Side-chain swaps in an antibody Fv against a Rhodobacterales metal-binding protein

The target was a metal-binding protein from Rhodobacterales: MDRIVICSTCETGDGVRDGSGFAERLRMALGAGTLVQEHPCLSMCAQPLSLAFSAPGKATYLFAGIDPARDLDDTLAFAALYAAQPDGWIEDARGAGRLRFCLVGRVPA

The starting Fv, with VH and VL each numbered sequentially, was: VH: QVQLVQSGAEVKKPGSSVKVSCKASGYTFDSSYISWVRQAPGQGLEWIGGIRPRSDKTNYNAKFQGRVTITVDKSTTTAYMELSSLRSEDTAVYFCARTGPETLDPILDVWGQGTTVTVSS VL: DIQMTQSPSSLSASVGDRVTITCKASQSIDLFLAWYQQKPGKAPKFLIYADNNLQSGVPDRFSGSGSGTDFTLTISSLQPEDFATYFCQQYFGNPWTFGQGTKLEIK

Predicted structure:
């Protein structure tokens, strides 16, 4: 099962903690095949909002600097790319818009 | 220390074929698309095509379709480009380059040193 | 094929000068453009992609701008090591195509 973990305590540029709200919007848009979890800290609070994609046997992706006001669709697009790759390694994510510039790192399966 | 190391210079006659090798090291070979790009003397760069090592899927520039074959050997982490029916205008430096894993855009971040192919009578 | 037109084709400049190189696509390529530097006898070196995303280790005197069809590479204060040929490359569509290059020479 694919998993998205979102930092719940990170503050965006106006001091607002938008992680939980973003997680809810993701849950509403995603099917039952993706688990959206919140965690109080992903150790990326200097670059809010942070989130990670992972799944057993798949590559892990860490993103930071997500803008909850405008990056929902791009996050959903990346989730679809991630779901489509059995090992999670995405060579071309141009369809995921702004998320491409939020990548902190990725670890192969 | 990601590296792409190419085979040595080739001198070929018109009508023959050339096969250039590109040995990759320092990264997970299956994680990156490999492209081939050439540069004729004093001229710009021309993308020939590429291959996704995980699937062996190839993409070719239509200009070279039917004359070029790009392959990989995963056991030796080596890519190959074979160009057939050589003509004098195929005289160029041939580069391999990978799509880097540091970005999610398919940009050519590491290049081989180039292989000079000279086609002359 | 998407044609990439660079201008100027060559220019002469002095150390410390500010230079601007332009690249125009024959159709919209969104942000999917990269810039490369090539010195004689060497492979191209990747510099910048997708507007102004610099490769690690590229000096901040290099910057990019543009979207759609019109793109610019700027070097704010030329250094001796910057005299080279510069290429733009679109990676929007197959085939990937390069501009013809801009040769930057010492005055």

All structures were computed rather than measured, and each verdict on binding is a prediction from a modelled interface.

The first design combined VH Arg52→Ser in CDR-H2 with VH Asp105→Gly in CDR-H3. The old residues had formed salt bridges with target Glu91 and Arg100, respectively. The variant's predicted engagement with the target faded sharply. It could not be placed reliably, probably because it had lost two charge pairs, though neither swap could be blamed alone.

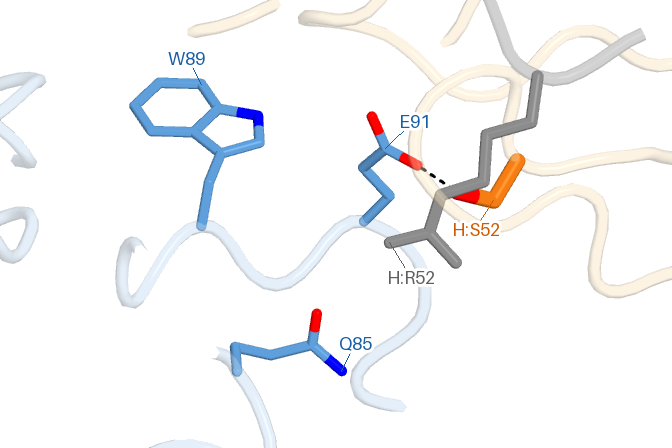
VH Arg52→Ser beside target Gln85, Trp89 and Glu91, with the old side chain gray, the new one orange and target residues blue. In every panel, a dashed line is a polar contact in that particular model; the discussion ignores those that don't recur across predictions.

The swap VL Tyr91→Phe altered a CDR-L3 residue that lay against target Arg94 and shared a backbone hydrogen bond with it. This binder was predicted to underperform the incumbent, still the starting Fv, by a wide margin. No dependable binding geometry emerged. The missing hydroxyl presumably mattered, but the contacts did not show how.

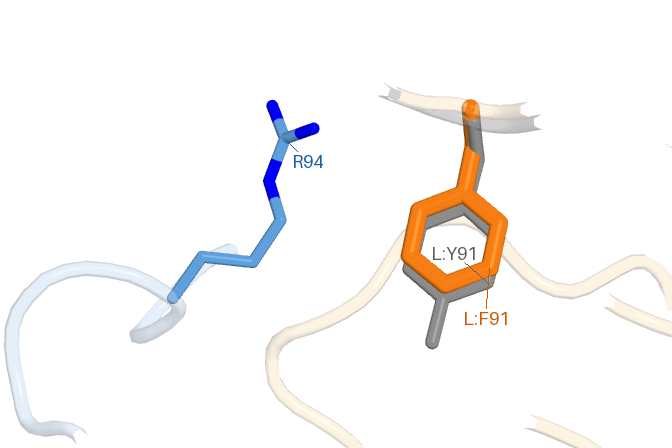
VL Tyr91→Phe, overlaid on the earlier design's pose, beside target Arg94.

The next design paired VH Asp30→Thr in CDR-H1 with VL Phe92→Lys in CDR-L3. The aspartate had only grazed target Glu91, while the phenylalanine shared a backbone hydrogen bond with target Arg94. The pair read as a gain for predicted binding, and both swaps were kept. Neither contact changed. Relief of repulsion near Glu91 may have helped, although the two contributions were not separated.

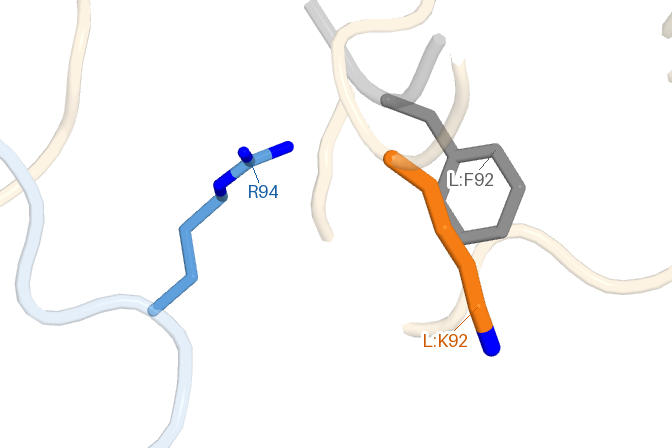
VL Phe92→Lys beside target Arg94.

VH Asp105→Tyr replaced the CDR-H3 carboxylate that paired with target Arg100. Modelled engagement fell steeply, and the Fv found no convincing placement. Since glycine here had also been part of a large loss, the arginine probably needed a compact, negatively charged partner.

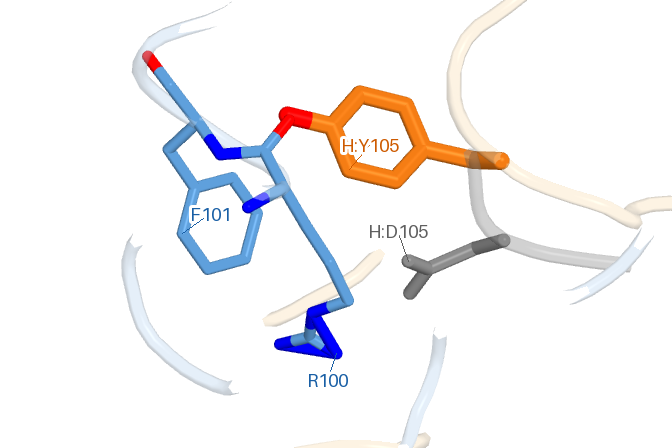
VH Asp105→Tyr, overlaid on the earlier design's pose, beside target Arg100 and Phe101.

VL Leu31→Asp changed a CDR-L1 residue with no lasting target contact. The binder bearing it was predicted to outperform the incumbent and took its place. The aspartate formed a salt bridge with target Arg100, while VH Pro101 regained its packing against target Trp89 and VH Thr103 gained a backbone hydrogen bond to target Arg106. The benefit could have come from these contacts or simply from removing a greasy side chain from polar surroundings.

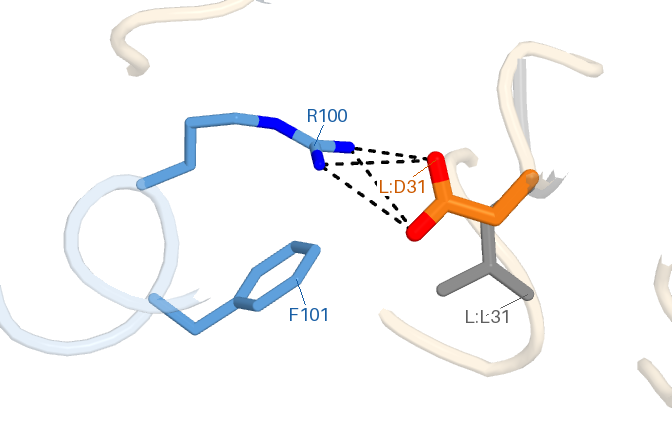
VL Leu31→Asp beside target Arg100 and Phe101.

VH Gly100→Tyr put a large ring at a CDR-H3 position that had no regular contact with the target. The swap amounted to a loss for predicted binding. The tyrosine found no target partner either, VH Thr103 lost its bond to target Arg106, and VH Arg54 stopped packing against target Asp87. The added bulk may have distorted the loop.

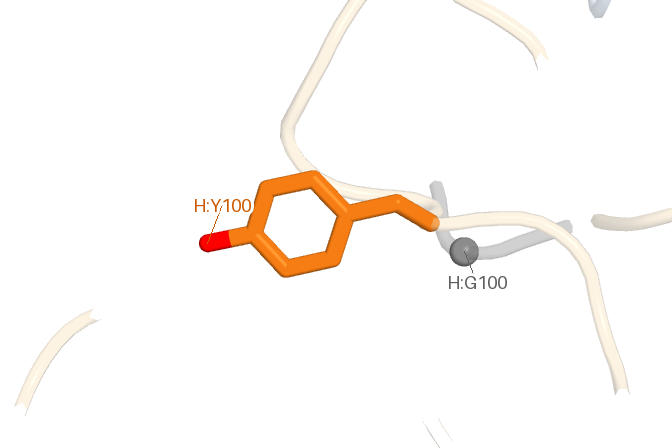
VH Gly100→Tyr, with no target residue near enough to draw.

VL Phe32→Arg replaced a CDR-L1 ring that rested against target Arg94 and Arg100. Engagement was predicted to weaken greatly. The new arginine still lay against Arg94 and hydrogen-bonded to its backbone, but it brought positive charge close to Arg100. That repulsion, with the loss of the flat aromatic face, probably outweighed the added bond.

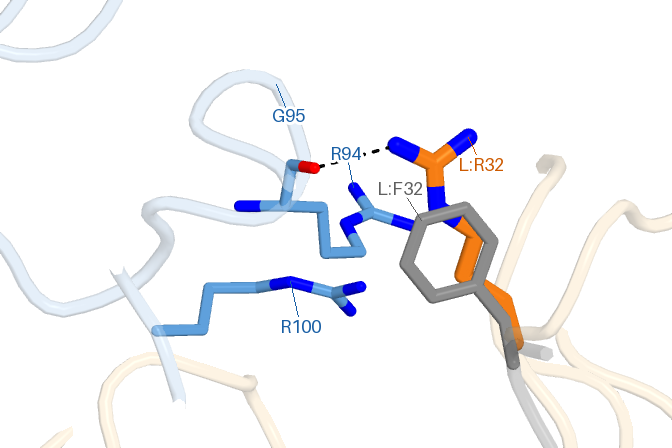
VL Phe32→Arg beside target Arg94, Gly95 and Arg100.

VH Pro101→Tyr altered a CDR-H3 residue that leaned on target Trp89 and shared a backbone hydrogen bond with target Arg106. In the prediction, this binder performed much like the incumbent, which stayed. Tyrosine kept both contacts, although VH Thr103 lost its bond to Arg106. Either ring apparently served.

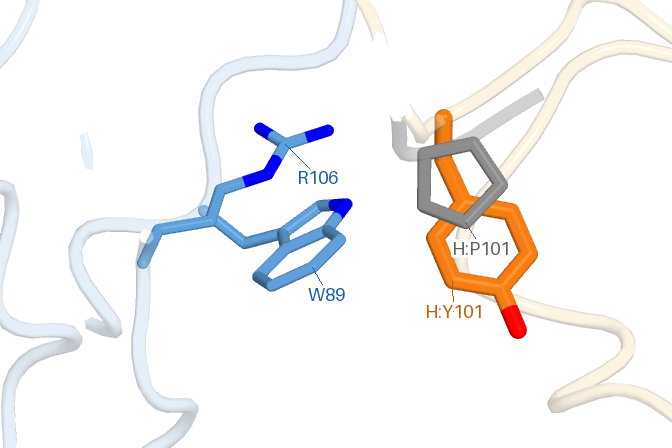
VH Pro101→Tyr beside target Trp89 and Arg106.

VH Thr30→Lys placed a positive charge where CDR-H1 brushed target Glu91. It was a non-event for predicted binding and was not kept. The lysine likewise only skimmed Glu91, and VH Arg54 lost its packing against target Asp87. The position seemed too peripheral to support a useful charge pair.

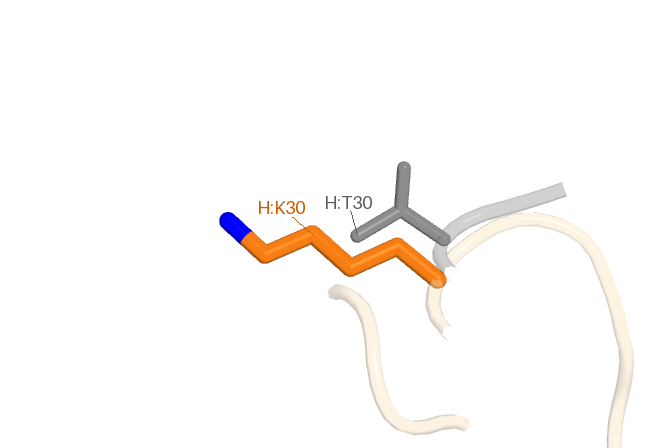
VH Thr30→Lys, with no target residue near enough to draw.

VL Asp31→Ala removed the CDR-L1 salt bridge to target Arg100. Predicted engagement held about steady, and the aspartate stayed. Alanine made no stable target contact. Elsewhere, VH Tyr33 met target Glu91 and VH Arg52 bonded to target Gln85, while VH Pro101 left target Trp89. The bridge thus appeared dispensable, suggesting that the earlier gain owed more to removing leucine.

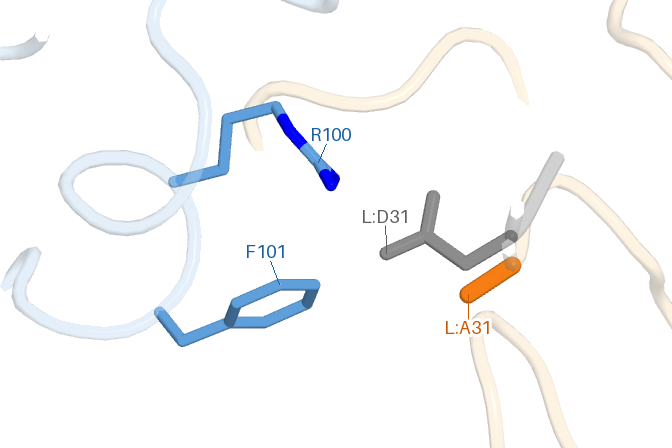
VL Asp31→Ala beside target Arg100 and Phe101.

Another design joined VH Arg52→Phe to the framework swap VL Tyr49→Glu. The arginine had paired with target Glu91, and the tyrosine had lain against target Phe101. This binder was computed to fall far short of the incumbent. Both new residues touched the same partners, but the salt bridge vanished, as did backbone hydrogen bonds from VH Ser31 to target Trp89 and VH Leu104 to target Ala93. New contacts from VH Ser55 and VL Asp51 apparently could not compensate, and either swap could have been responsible.

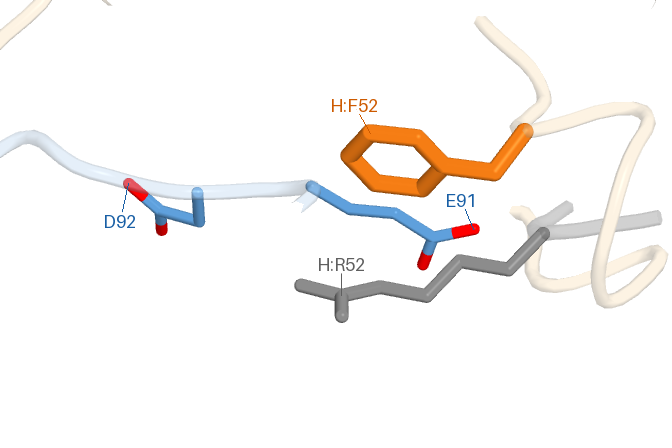
VH Arg52→Phe beside target Glu91 and Asp92.

VL Phe32→Asp put an acid in place of the ring lying against target Arg94 and Arg100. This counted as a loss for predicted binding. The aspartate formed a salt bridge with Arg94 but gave up the packing against Arg100, and VL Lys92 lost its bond to Arg94. Negative charge was tolerated better than positive, yet a broad aromatic surface seemed to suit these arginines best.

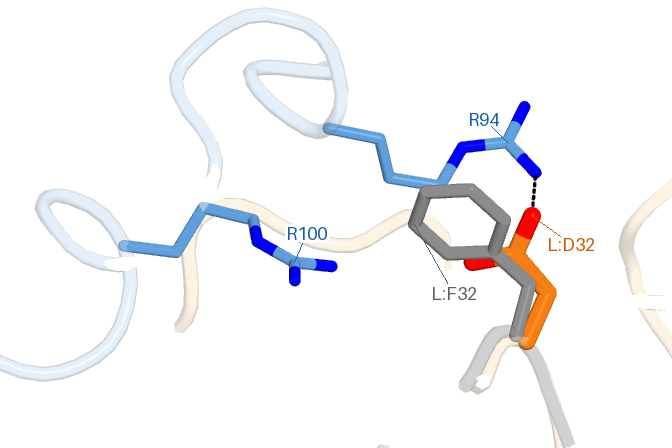
VL Phe32→Asp beside target Arg94 and Arg100.

VH Gly100→Ser added a small polar side chain where CDR-H3 had no steady hold on the target. Predicted engagement strengthened, and this design became the incumbent. Serine made no lasting target contact itself, but VH Tyr33 settled against target Glu91 and VH Arg52 bonded to target Gln85, while VH Pro101 left target Trp89. The same shifts had accompanied VL Asp31→Ala without benefit, so they explained little. Serine may have steadied the loop without tyrosine's crowding.

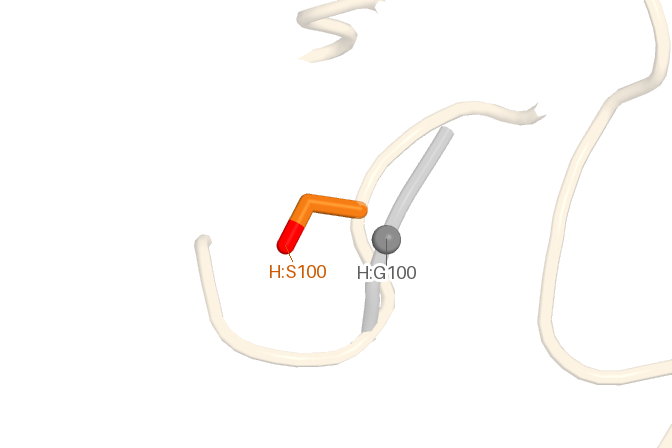
VH Gly100→Ser, with no target residue near enough to draw.

VL Lys92→Asp reversed the charge of a CDR-L3 residue that shared a backbone hydrogen bond with target Arg94. The binder was predicted to perform about like the incumbent and did not replace it. The bond persisted, as it had with phenylalanine and lysine, suggesting that the side chain mattered little.

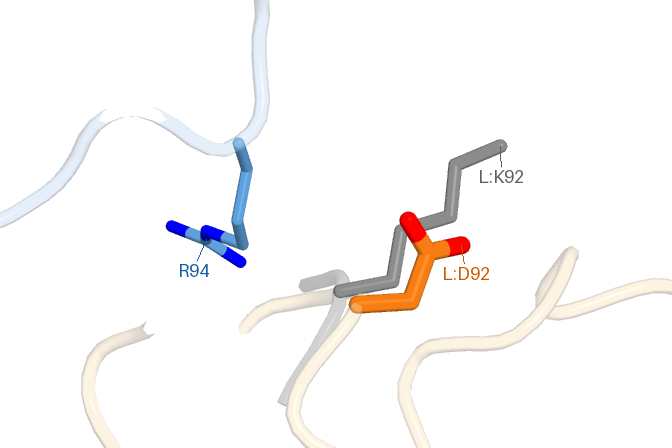
VL Lys92→Asp beside target Arg94.

VH Pro101→Tyr was then combined with VL Trp96→Glu in CDR-L3. The proline had a backbone hydrogen bond to target Arg106, and the tryptophan just reached target Arg94. Together they registered as a loss for predicted binding. Tyrosine kept the bond and met target Trp89, while glutamate made no regular target contact. VH Arg52 and Arg54 lost packing, and VL Lys92 lost its bond to Arg94. Because the tyrosine alone had been neutral in an earlier incumbent, suspicion fell on removing the tryptophan, which may have supported the neighbouring loops.

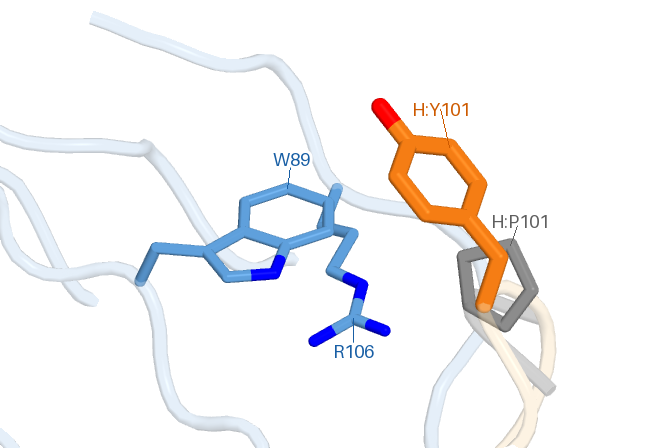
VH Pro101→Tyr beside target Trp89 and Arg106.

VH Arg52→Gln came with VH Glu102→Leu in CDR-H3. The arginine had paired with target Glu91 and hydrogen-bonded to target Gln85 and the Trp89 backbone, whereas the glutamate lightly touched target Leu103 and Arg106. Modelled engagement faded. Glutamine lay against Glu91 and hydrogen-bonded to it but lacked the salt bridge and the other bonds, while leucine only grazed Arg106. Losing the arginine's network was the likelier cause, though it was not isolated.

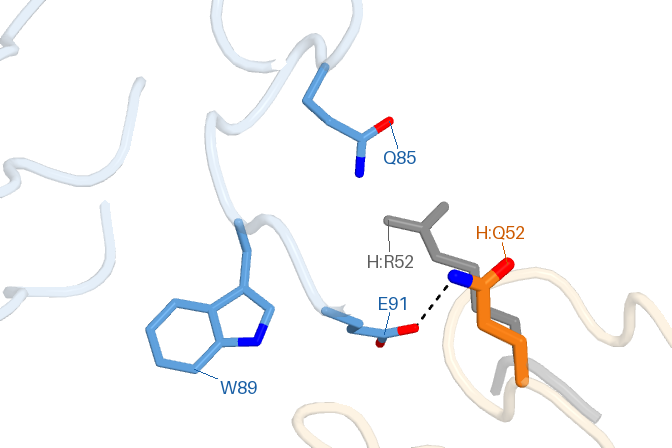
VH Arg52→Gln beside target Gln85, Trp89 and Glu91.

The best design carried VH Asp30→Thr, VH Gly100→Ser, VL Leu31→Asp and VL Phe92→Lys, and was predicted to bind far better than the start: VH: QVQLVQSGAEVKKPGSSVKVSCKASGYTFTSSYISWVRQAPGQGLEWIGGIRPRSDKTNYNAKFQGRVTITVDKSTTTAYMELSSLRSEDTAVYFCARTSPETLDPILDVWGQGTTVTVSS VL: DIQMTQSPSSLSASVGDRVTITCKASQSIDDFLAWYQQKPGKAPKFLIYADNNLQSGVPDRFSGSGSGTDFTLTISSLQPEDFATYFCQQYKGNPWTFGQGTKLEIK

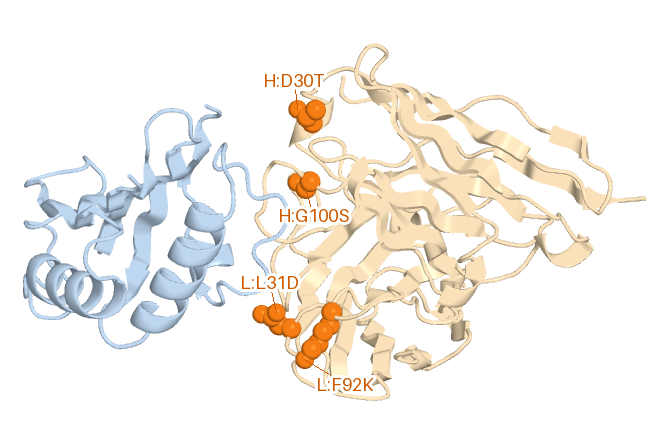
The final complex, with the target pale blue, the binder pale orange and side chains that differ from the start as orange spheres.

Overall, the predictions favored matching charges: VH Arg52 and Arg54 facing target Glu91 and Asp87, and VH Asp105 facing target Arg100. They also favored aromatic surfaces against the target's arginines, with phenylalanine at VL 32 and specifically tyrosine at VL 91. VH Leu104 nestled among target Phe63, Ala93, Arg100 and Leu103, but was never varied. Small side chains were preferred at VH 100 (serine) and VL 31 (aspartate or alanine), whereas VH 30, VH 101 and VL 92 allowed some variety. The predictions argued against bulk at VH 100, either charge at VL 32 and loss of the acid at VH 105. On the less certain evidence of paired swaps, they also disfavored replacing VH Arg52 or putting glutamate in place of VL Tyr49 or VL Trp96.